# Substitutions in an antibody Fv against a chalcone isomerase family protein

The target was a chalcone isomerase family protein from Comamonadaceae.

Target sequence: MAGEGVLRFLGFEIYRARLWVQPGFDADNYTAQPLALELTYQRNFTAEAIAKRSIEEMRRVGSFTPQQATGWQQALQAALPDVKPGDRLLGLYQPGAGAVFKMGGRVVGEVPDAEFSRLFFGIWLSPQTSEPGLRQALIAMTRPAGQP

Starting Fv, numbered sequentially along each chain: VH: EVKLHQSGAELVNPGASVKISCKAPGYFFTANYMEWVKQRPGHGLEWIGEIDPRYGEANYNEKFKDKATFTADTSSNTAYMQLSSLTSDDSAVYYCAKARLRYWGQGTTVTVSS VL: DIELTQSPSSMYASLGERVTITCKASQDIIGLMNWFQQKPGKSPKTLIYHADILKDGVPSRFSGSGSGQDYSLIISSLEFEDMGIYYCLQNSILPLTFGGGTKLELK

Here is the predicted structure of the unmutated complex.
């Protein structure tokens, strides 16, 4: 377990996020190691809205073609449920394989694309994230004492 | 269902090299890593390593880093493993697999003559 | 390297019996466990990935469970076609490593 933070917009909680990693996790090289990210939503969102916003945020993390964007948005939308307040969505990242999504301990979807997955989890974990305060909260327990 | 097709059986001399191919569907070839696995009778399964076909970057099991070399050709959707300086210990069935061993090829038997 | 201790190494079981095969990792692998079946002369066939996800086309009598270091493959009611060797694999930390296998034979 590496940390927990809250995403807010205009003072409203959107979700709480929790990151789980193995001992020795290097946040500066997050794409080389497996991880789990759990979002506890505080608002209603459709799978379509989540997927669209996710692709927009992935543009901050890295470059990809319009064809990749369209295909990844469709795949993510198909892999995600609509969410309501209290819903807990768990995203599992495996280097070299892709992302698996669970809710209530049950798989709800999967995007088996390694490049998509590196960019997708970069939304929260990349130094390029739109939410650096959230990133710092998520990785707070991964840094050794006395390290930058 | 993803289908991985490997090259045929090889009978080779000690000290030689062999190159095994593995072809995947184009939509799947670059999406995730290609893995390589060795199976000898009575010795179970051993992971040799993996390659990211998109970038050509590989991770080798330290045990095999001086034995195996991986390449990938995105134009033909084919990955290759070359085994060098063959000995009788290299006689085995070799598998390719995709996405951290979720999908397996049919296997390629390599026999090093004694 | 992560060692996987797979138990038992072999077993006999009757048709309709519930079969449990265990795999213990030397450290936490965060649910990144795959299970494979291999029949004589065939390539391995993936049954379970991510500890508990049944691969498409695999009969529902197969299931997986576990977390941390301890994982299990369960066959709820053994059938004739379930004979073979079963392997676990951890795919969280490189190098990827396999269990020693469990040979399952019908009585």
């Amino acid at each position: 377990m590496a940390g927990e933070g809250v995403l807010r917009f205009l003072g409203f909680e959107i979700y709480r996020a929790r990151l789980w990693v193995q001992p020795g996790f290097d946040a500066d090289n997050y794409t080389a190691q497996p991880l789990a990210l759990e979002l506890t939503y505080q608002r209603n969102f459709t799978a379509e809205a989540i997927a669209k916003r996710s692709i927009e945020e992935m543009r901050r993390v890295g470059s990809f073609t319009p064809q990749q964007a369209t295909g990844w948005q469709q795949a993510l939308q198909a892999a995600l449920p609509d969410v309501k307040p209290g819903d807990r969505l768990l995203g599992l990242y495996q280097p070299g394989a892709g992302a698996v999504f669970k809710m209530g301990g049950r798989v709800v979807g999967e995007v088996p694309d390694a490049e998509f997955s590196r960019l997708f989890f970069g939304i929260w974990l990349s130094p390029q994230t739109s939410e650096p305060g959230l990133r710092q909260a998520l990785i707070a327990m991964t840094r050794p004492a006395g390290q930058p | 269902e993803v289908k991985l097709h490997q090259s045929g059986a090889e009978l080779v001399n000690p000290g030689a090299s062999v190159k095994i191919s593995c072809k995947a569907p184009g939509y799947f070839f670059t999406a995730n890593y290609m893995e390589w696995v060795k199976q000898r009778p009575g010795h179970g399964l051993e992971w040799i390593g993996e390659i990211d076909p998109r970038y050509g970057e590989a991770n080798y099991n330290e045990k095999f880093k001086d034995k195996a070399t991986f390449t990938a050709d995105t134009s033909s959707n084919t990955a290759y493993m070359q085994l060098s300086s063959l000995t009788s210990d290299d006689s085995a069935v070799y598998y390719c697999a995709k996405a951290r061993l979720r999908y397996w090829g049919q296997g390629t038997t390599v026999t090093v003559s004694s | 390297d992560i060692e996987l201790t797979q138990s038992p190494s072999s077993m006999y079981a009757s048709l309709g019996e519930r079969v449990t095969i265990t795999c213990k990792a030397s450290q936490d692998i965060i649910g990144l466990m795959n299970w494979f079946q291999q029949k004589p002369g065939k390539s391995p066939k993936t049954l379970i990935y991510h500890a508990d996800i049944l691969k498409d086309g695999v009969p529902s009598r197969f299931s997986g469970s576990g977390s941390g270091q301890d994982y299990s493959l369960i066959i709820s009611s053994l059938e004739f076609e379930d004979m073979g060797i079963y392997y676990c694999l951890q795919n969280s930390i490189l190098p990827l490593t396999f269990g020693g296998g469990t040979k399952l034979e019908l009585k």

Every structure and outcome below was computed rather than measured, so effects on binding are at best informed guesses.

## Round 1: heavy A31K

Heavy Ala31 in CDR-H1, whose backbone hydrogen-bonded to that of target Ala114, became lysine. The variant ranked far lower than the starting design, which remained the working design. No reliable binding pose emerged. A long, charged side chain may be hard to accommodate where two backbones meet.

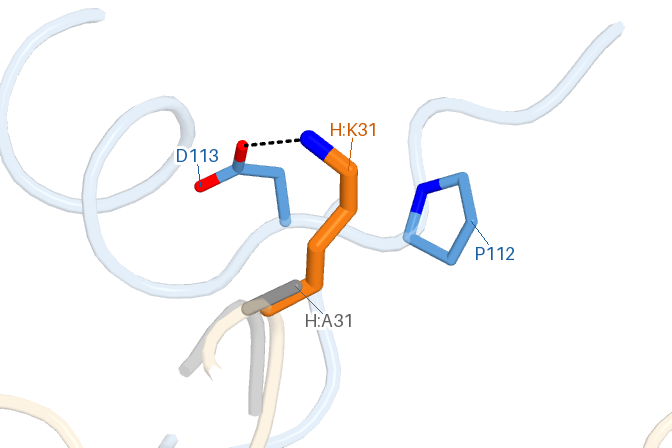
Heavy A31K near target Pro112 and Asp113, with the old side chain gray, the new one orange and target residues blue. Throughout, dashed lines are the polar contacts of just the one model drawn; a bond that most other predictions lack is treated as absent in the text.

## Round 2: heavy R54K, heavy R100K and light L32I

These substitutions preserved charge or hydrophobicity. Heavy Arg54 in CDR-H2 had formed a salt bridge with target Glu115. Heavy Arg100 in CDR-H3 had lain against target Gln94, Pro95 and Ala97, hydrogen-bonding to the proline's backbone, and light Leu32 in CDR-L1 had touched target Pro34.

The combination ranked far lower and could not be placed confidently on the target. Lysine lacks arginine's flat hydrogen-bonding group and isoleucine branches earlier than leucine, but neither difference could be singled out.

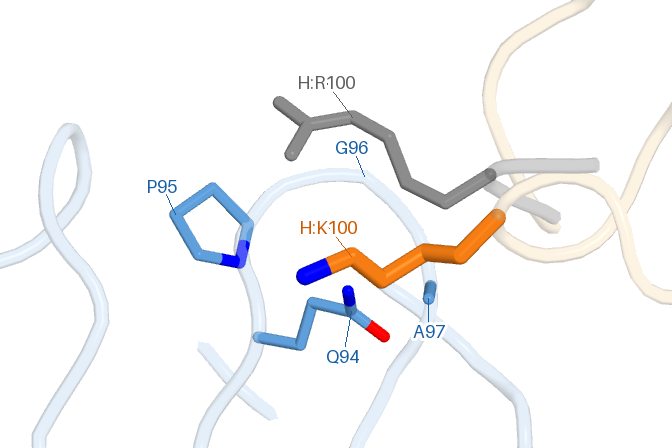
Heavy R100K laid onto the earlier design's pose, beside target Gln94, Pro95, Gly96 and Ala97.

## Round 3: heavy N32Q, heavy Y33H and light L32N

In CDR-H1, heavy Asn32 had grazed target Gly96, Ala97, Pro112 and Ala114, while heavy Tyr33 had rested on target Gly96, their backbones hydrogen-bonded. Both were replaced, along with light Leu32 beside target Pro34.

This variant ranked far lower. It adopted a different pose, with heavy Gln32 and His33 making no lasting contact and light Asn32 only brushing target Arg59 and Arg60. Losing nonpolar surface on both chains may have undermined the original arrangement.

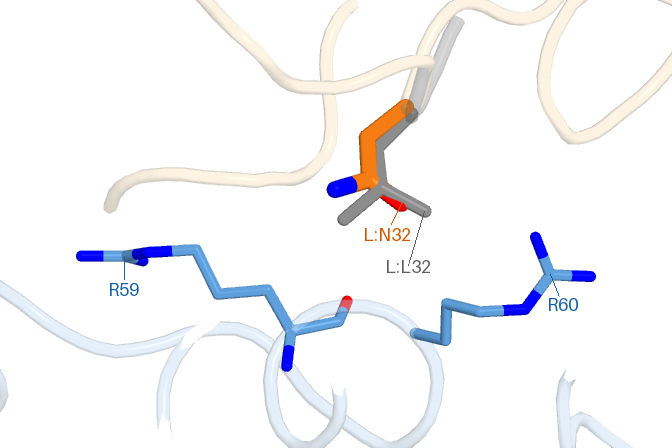
Light L32N near target Arg59 and Arg60, with the old binder laid onto the new pose.

## Round 4: light I93N

Asparagine replaced light Ile93 in CDR-L3, which had leaned against target Gln22. The result ranked higher and became the working design.

Light Asn93 hydrogen-bonded to that glutamine, while light Ser92 stopped doing so. New packing also joined heavy Phe28 to target Pro112, heavy Asn32 to target Ala97, and light Ile53 to target Lys102. An amide probably suited the polar glutamine better than a hydrocarbon did.

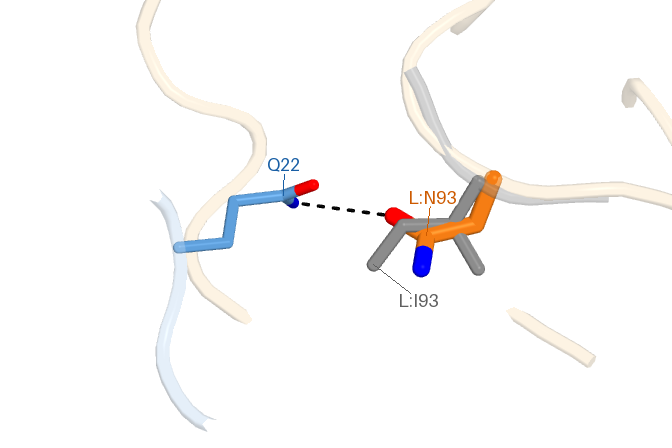
Light I93N beside target Gln22.

## Round 5: heavy Y33W

Heavy Tyr33, seated on target Gly96, was enlarged to tryptophan. The variant ranked lower than the working design and was dropped.

The tryptophan kept the backbone hydrogen bond and also reached target Pro95. However, heavy Phe28, Ala31 and Asn32 lost their packing against target Pro112, Asp113 and Ala97, respectively. With these neighbors, the larger ring seemed to gain contact at the expense of the rest of its loop.

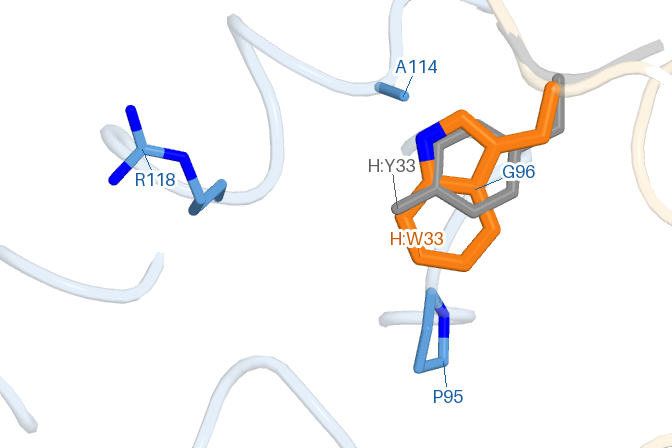
Heavy Y33W with target Pro95, Gly96, Ala114 and Arg118.

## Round 6: heavy A31K

Lysine again replaced heavy Ala31, which now touched target Asp113 as well as bonding to the backbone of target Ala114. The design ranked far lower.

This time the lysine kept those contacts and added a salt bridge to the aspartate, although heavy Phe28 left target Pro112. Both attempts suggested that a small residue suited this position, even with an opposite charge within reach.

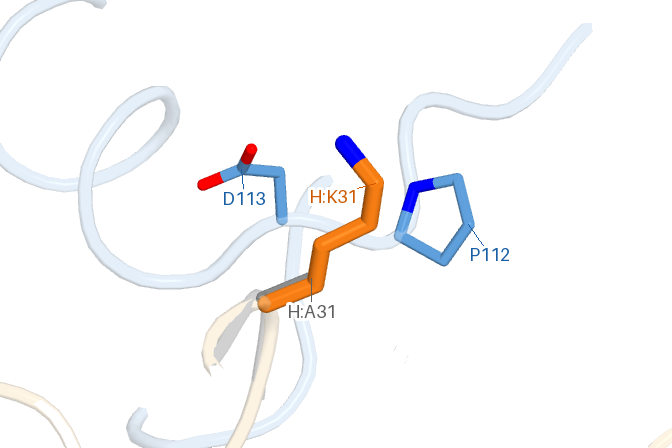
Heavy A31K beside target Pro112 and Asp113.

## Round 7: heavy A99G

Heavy Ala99 in CDR-H3, which sat against target Ala97, became glycine. Removing its methyl group left the design ranked far lower. The glycine only skimmed target Gly96 and Ala97, and heavy Phe28 lost its contact with target Pro112. The methyl probably filled a small space, and glycine may also have loosened the loop.

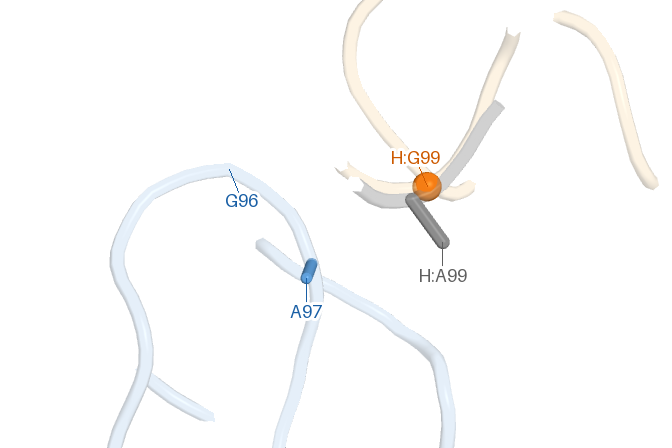
Heavy A99G next to target Gly96 and Ala97.

## Round 8: heavy N32T, R54Y and Y55W

Heavy Asn32 had touched target Ala97 and hydrogen-bonded to the backbone of target Pro112. In CDR-H2, heavy Arg54 and Tyr55 had held target Glu115 through a salt bridge and a hydrogen bond, respectively. With all three replaced, the variant ranked far lower.

Heavy Trp55 still hydrogen-bonded to the glutamate, but heavy Tyr54 found no stable partner and heavy Thr32 made only glancing contact. Losing a positive charge beside an acidic helix residue was one plausible cause among several.

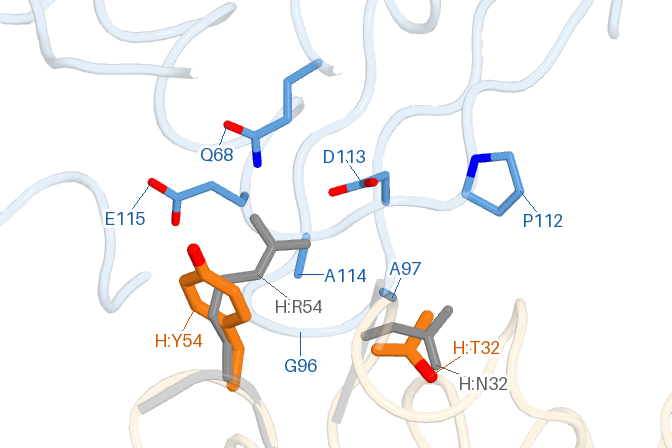
Heavy N32T and R54Y with target residues including Gly96, Ala97, Pro112 and Glu115.

## Round 9: light I53F

Light Ile53 in CDR-L2, lying across target strand residues Lys102 and Val107, became phenylalanine. This substitution ranked far lower.

The ring kept only the valine contact. Farther away, heavy Arg54 and Ala99 lost packing against target Glu115 and Ala97, respectively. A rigid ring may have fitted the strands poorly and disturbed the seating of the whole Fv.

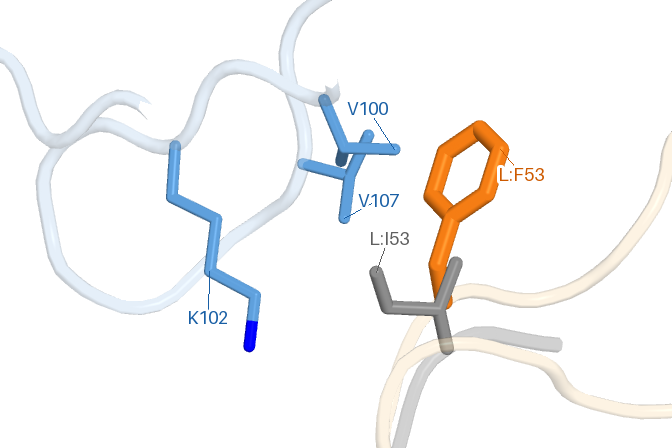
Light I53F with target Val100, Lys102 and Val107.

## Round 10: light L32V

Light Leu32, then touching target Pro34 and Gln94, was shortened to valine. The variant ranked higher, and the substitution joined light I93N in the working design.

Valine retained the proline contact, and nearby light Ile30 gained one with target Val21. A smaller side chain that was still nonpolar may have let CDR-L1 settle more comfortably against the target's loops.

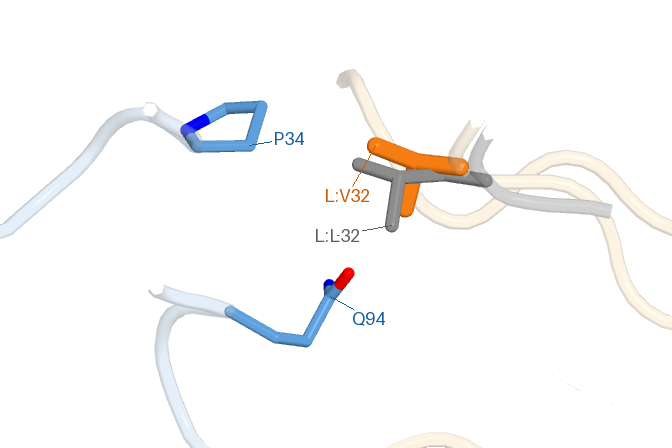
Light L32V beside target Pro34 and Gln94.

## Round 11: heavy N32L, heavy Y33W and light I30L

Heavy Asn32 had contacted target Ala97 and Pro112. Heavy Tyr33 had rested on target Gly96 and hydrogen-bonded to target Arg118, while light Ile30 in CDR-L1 had touched target Val21, Gln22 and Pro34. Together the substitutions ranked higher, and all were carried forward.

Heavy Leu32 nestled against target Ala97, Pro112 and Asp113. Heavy Trp33 covered target Pro95 and Gly96, keeping the backbone hydrogen bond, and light Leu30 reached a hydrophobic patch of target Trp20, Val21 and Leu35. Among other shifts, light Asn91 gained a hydrogen bond to target Gln94, and heavy Asp52 lost its salt bridge to target Arg118.

Better nonpolar packing probably outweighed the losses. Since heavy Y33W alone had ranked lower, it either benefited from its new surroundings or was a cost that the leucines offset.

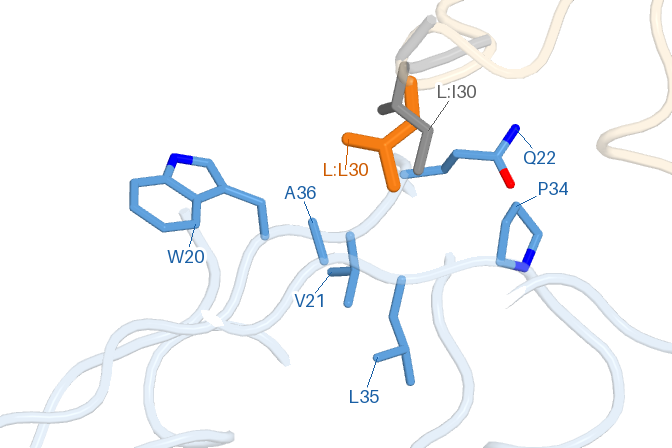
Light I30L among target Trp20, Val21, Gln22, Pro34, Leu35 and Ala36.

## Round 12: heavy R102Y

Tyrosine replaced heavy Arg102 in CDR-H3, the salt-bridge partner of target Glu110. The design ranked lower and was set aside. The tyrosine made no consistent contact, and several interactions with target Gln94 disappeared, although light His50 gained a hydrogen bond there. A neutral ring apparently could not stand in for the charge pair.

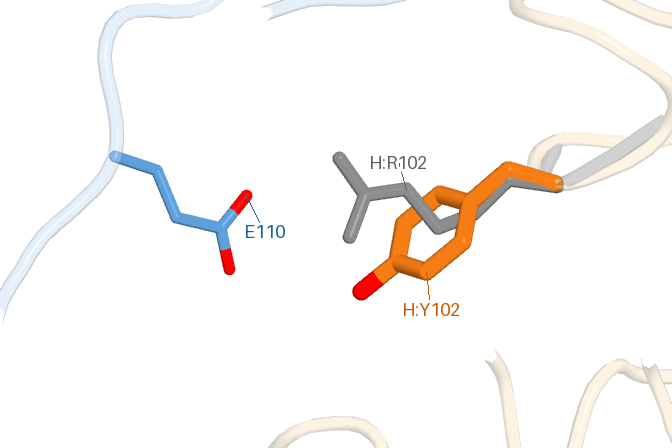
Heavy R102Y near target Glu110.

## Round 13: light S92R

Light Ser92 in CDR-L3, which hydrogen-bonded to target Gln22 and touched target Pro34, became arginine. The result ranked far lower.

Arginine lay against both residues without the hydrogen bond, and the pose shifted. Heavy Leu32 parted from target Pro112 and Asp113, as did light Asp28 from target Pro23. Bulk was the likelier problem, since round 4 had lost the same hydrogen bond and still ranked higher.

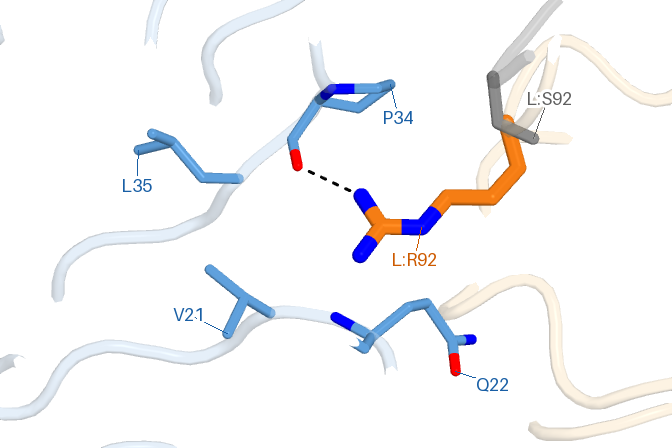
Light S92R with target Val21, Gln22, Pro34 and Leu35.

## Round 14: heavy R54L, heavy R100W and light H50Y

In the working design, heavy Arg54 formed a salt bridge with target Asp113 and touched target Glu115. Heavy Arg100 lay along target Gln94 and Pro95, bonding to the latter's backbone, and light His50 in CDR-L2 met target Leu92.

Replacing all three gave a variant that ranked far lower. It had no dependable pose, so contacts could not explain the result. As in round 2, both arginines had been removed, which hinted at their importance without isolating either.

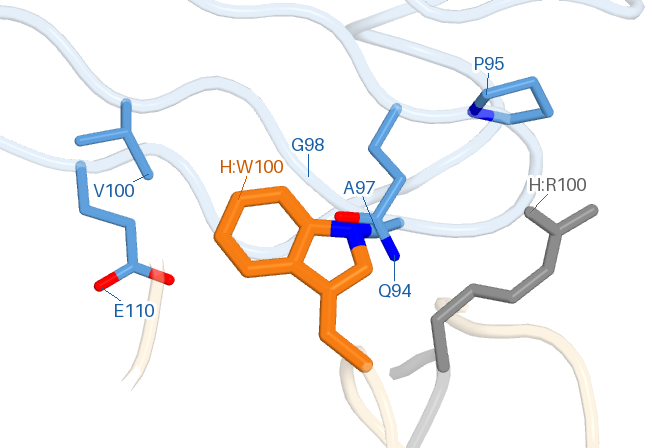
Heavy R100W with target Gln94, Pro95, Ala97, Gly98, Val100 and Glu110.

## The final design

The best design came from round 11 and carried heavy N32L and Y33W with light I30L, L32V and I93N. It ranked far higher than the start, and its interface was predicted with confidence.

Final sequence: VH: EVKLHQSGAELVNPGASVKISCKAPGYFFTALWMEWVKQRPGHGLEWIGEIDPRYGEANYNEKFKDKATFTADTSSNTAYMQLSSLTSDDSAVYYCAKARLRYWGQGTTVTVSS VL: DIELTQSPSSMYASLGERVTITCKASQDILGVMNWFQQKPGKSPKTLIYHADILKDGVPSRFSGSGSGQDYSLIISSLEFEDMGIYYCLQNSNLPLTFGGGTKLELK

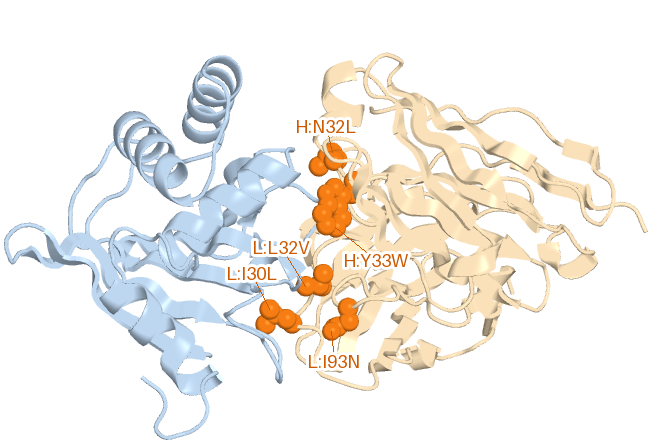
The final complex, with the target pale blue, the binder pale orange and side chains that differ from the start as orange spheres.

## What the target wants from a binder

On the light chain, the predictions favored aliphatic residues in CDR-L1: Leu30 against target Trp20, Val21 and Leu35, and a compact Val32 against target Pro34. Small polar groups suited the target's glutamines, with light Asn91 at Gln94 and light Ser92 and Asn93 at Gln22.

On the heavy chain, they favored small residues at 31 and 99, backbone hydrogen bonds to target Gly96 and Ala114, and Leu32 with Trp33 against the target's loops, a pair supported only alongside light Leu30. Heavy Arg54 and Arg102 complemented target Asp113 and Glu110, while heavy Arg100 held the backbone of target Pro95.

The predictions disfavored lysine at heavy 31, glycine at heavy 99, bulky residues at light 53 and 92, and variants lacking those heavy-chain arginines. A new local contact was not enough when packing elsewhere gave way.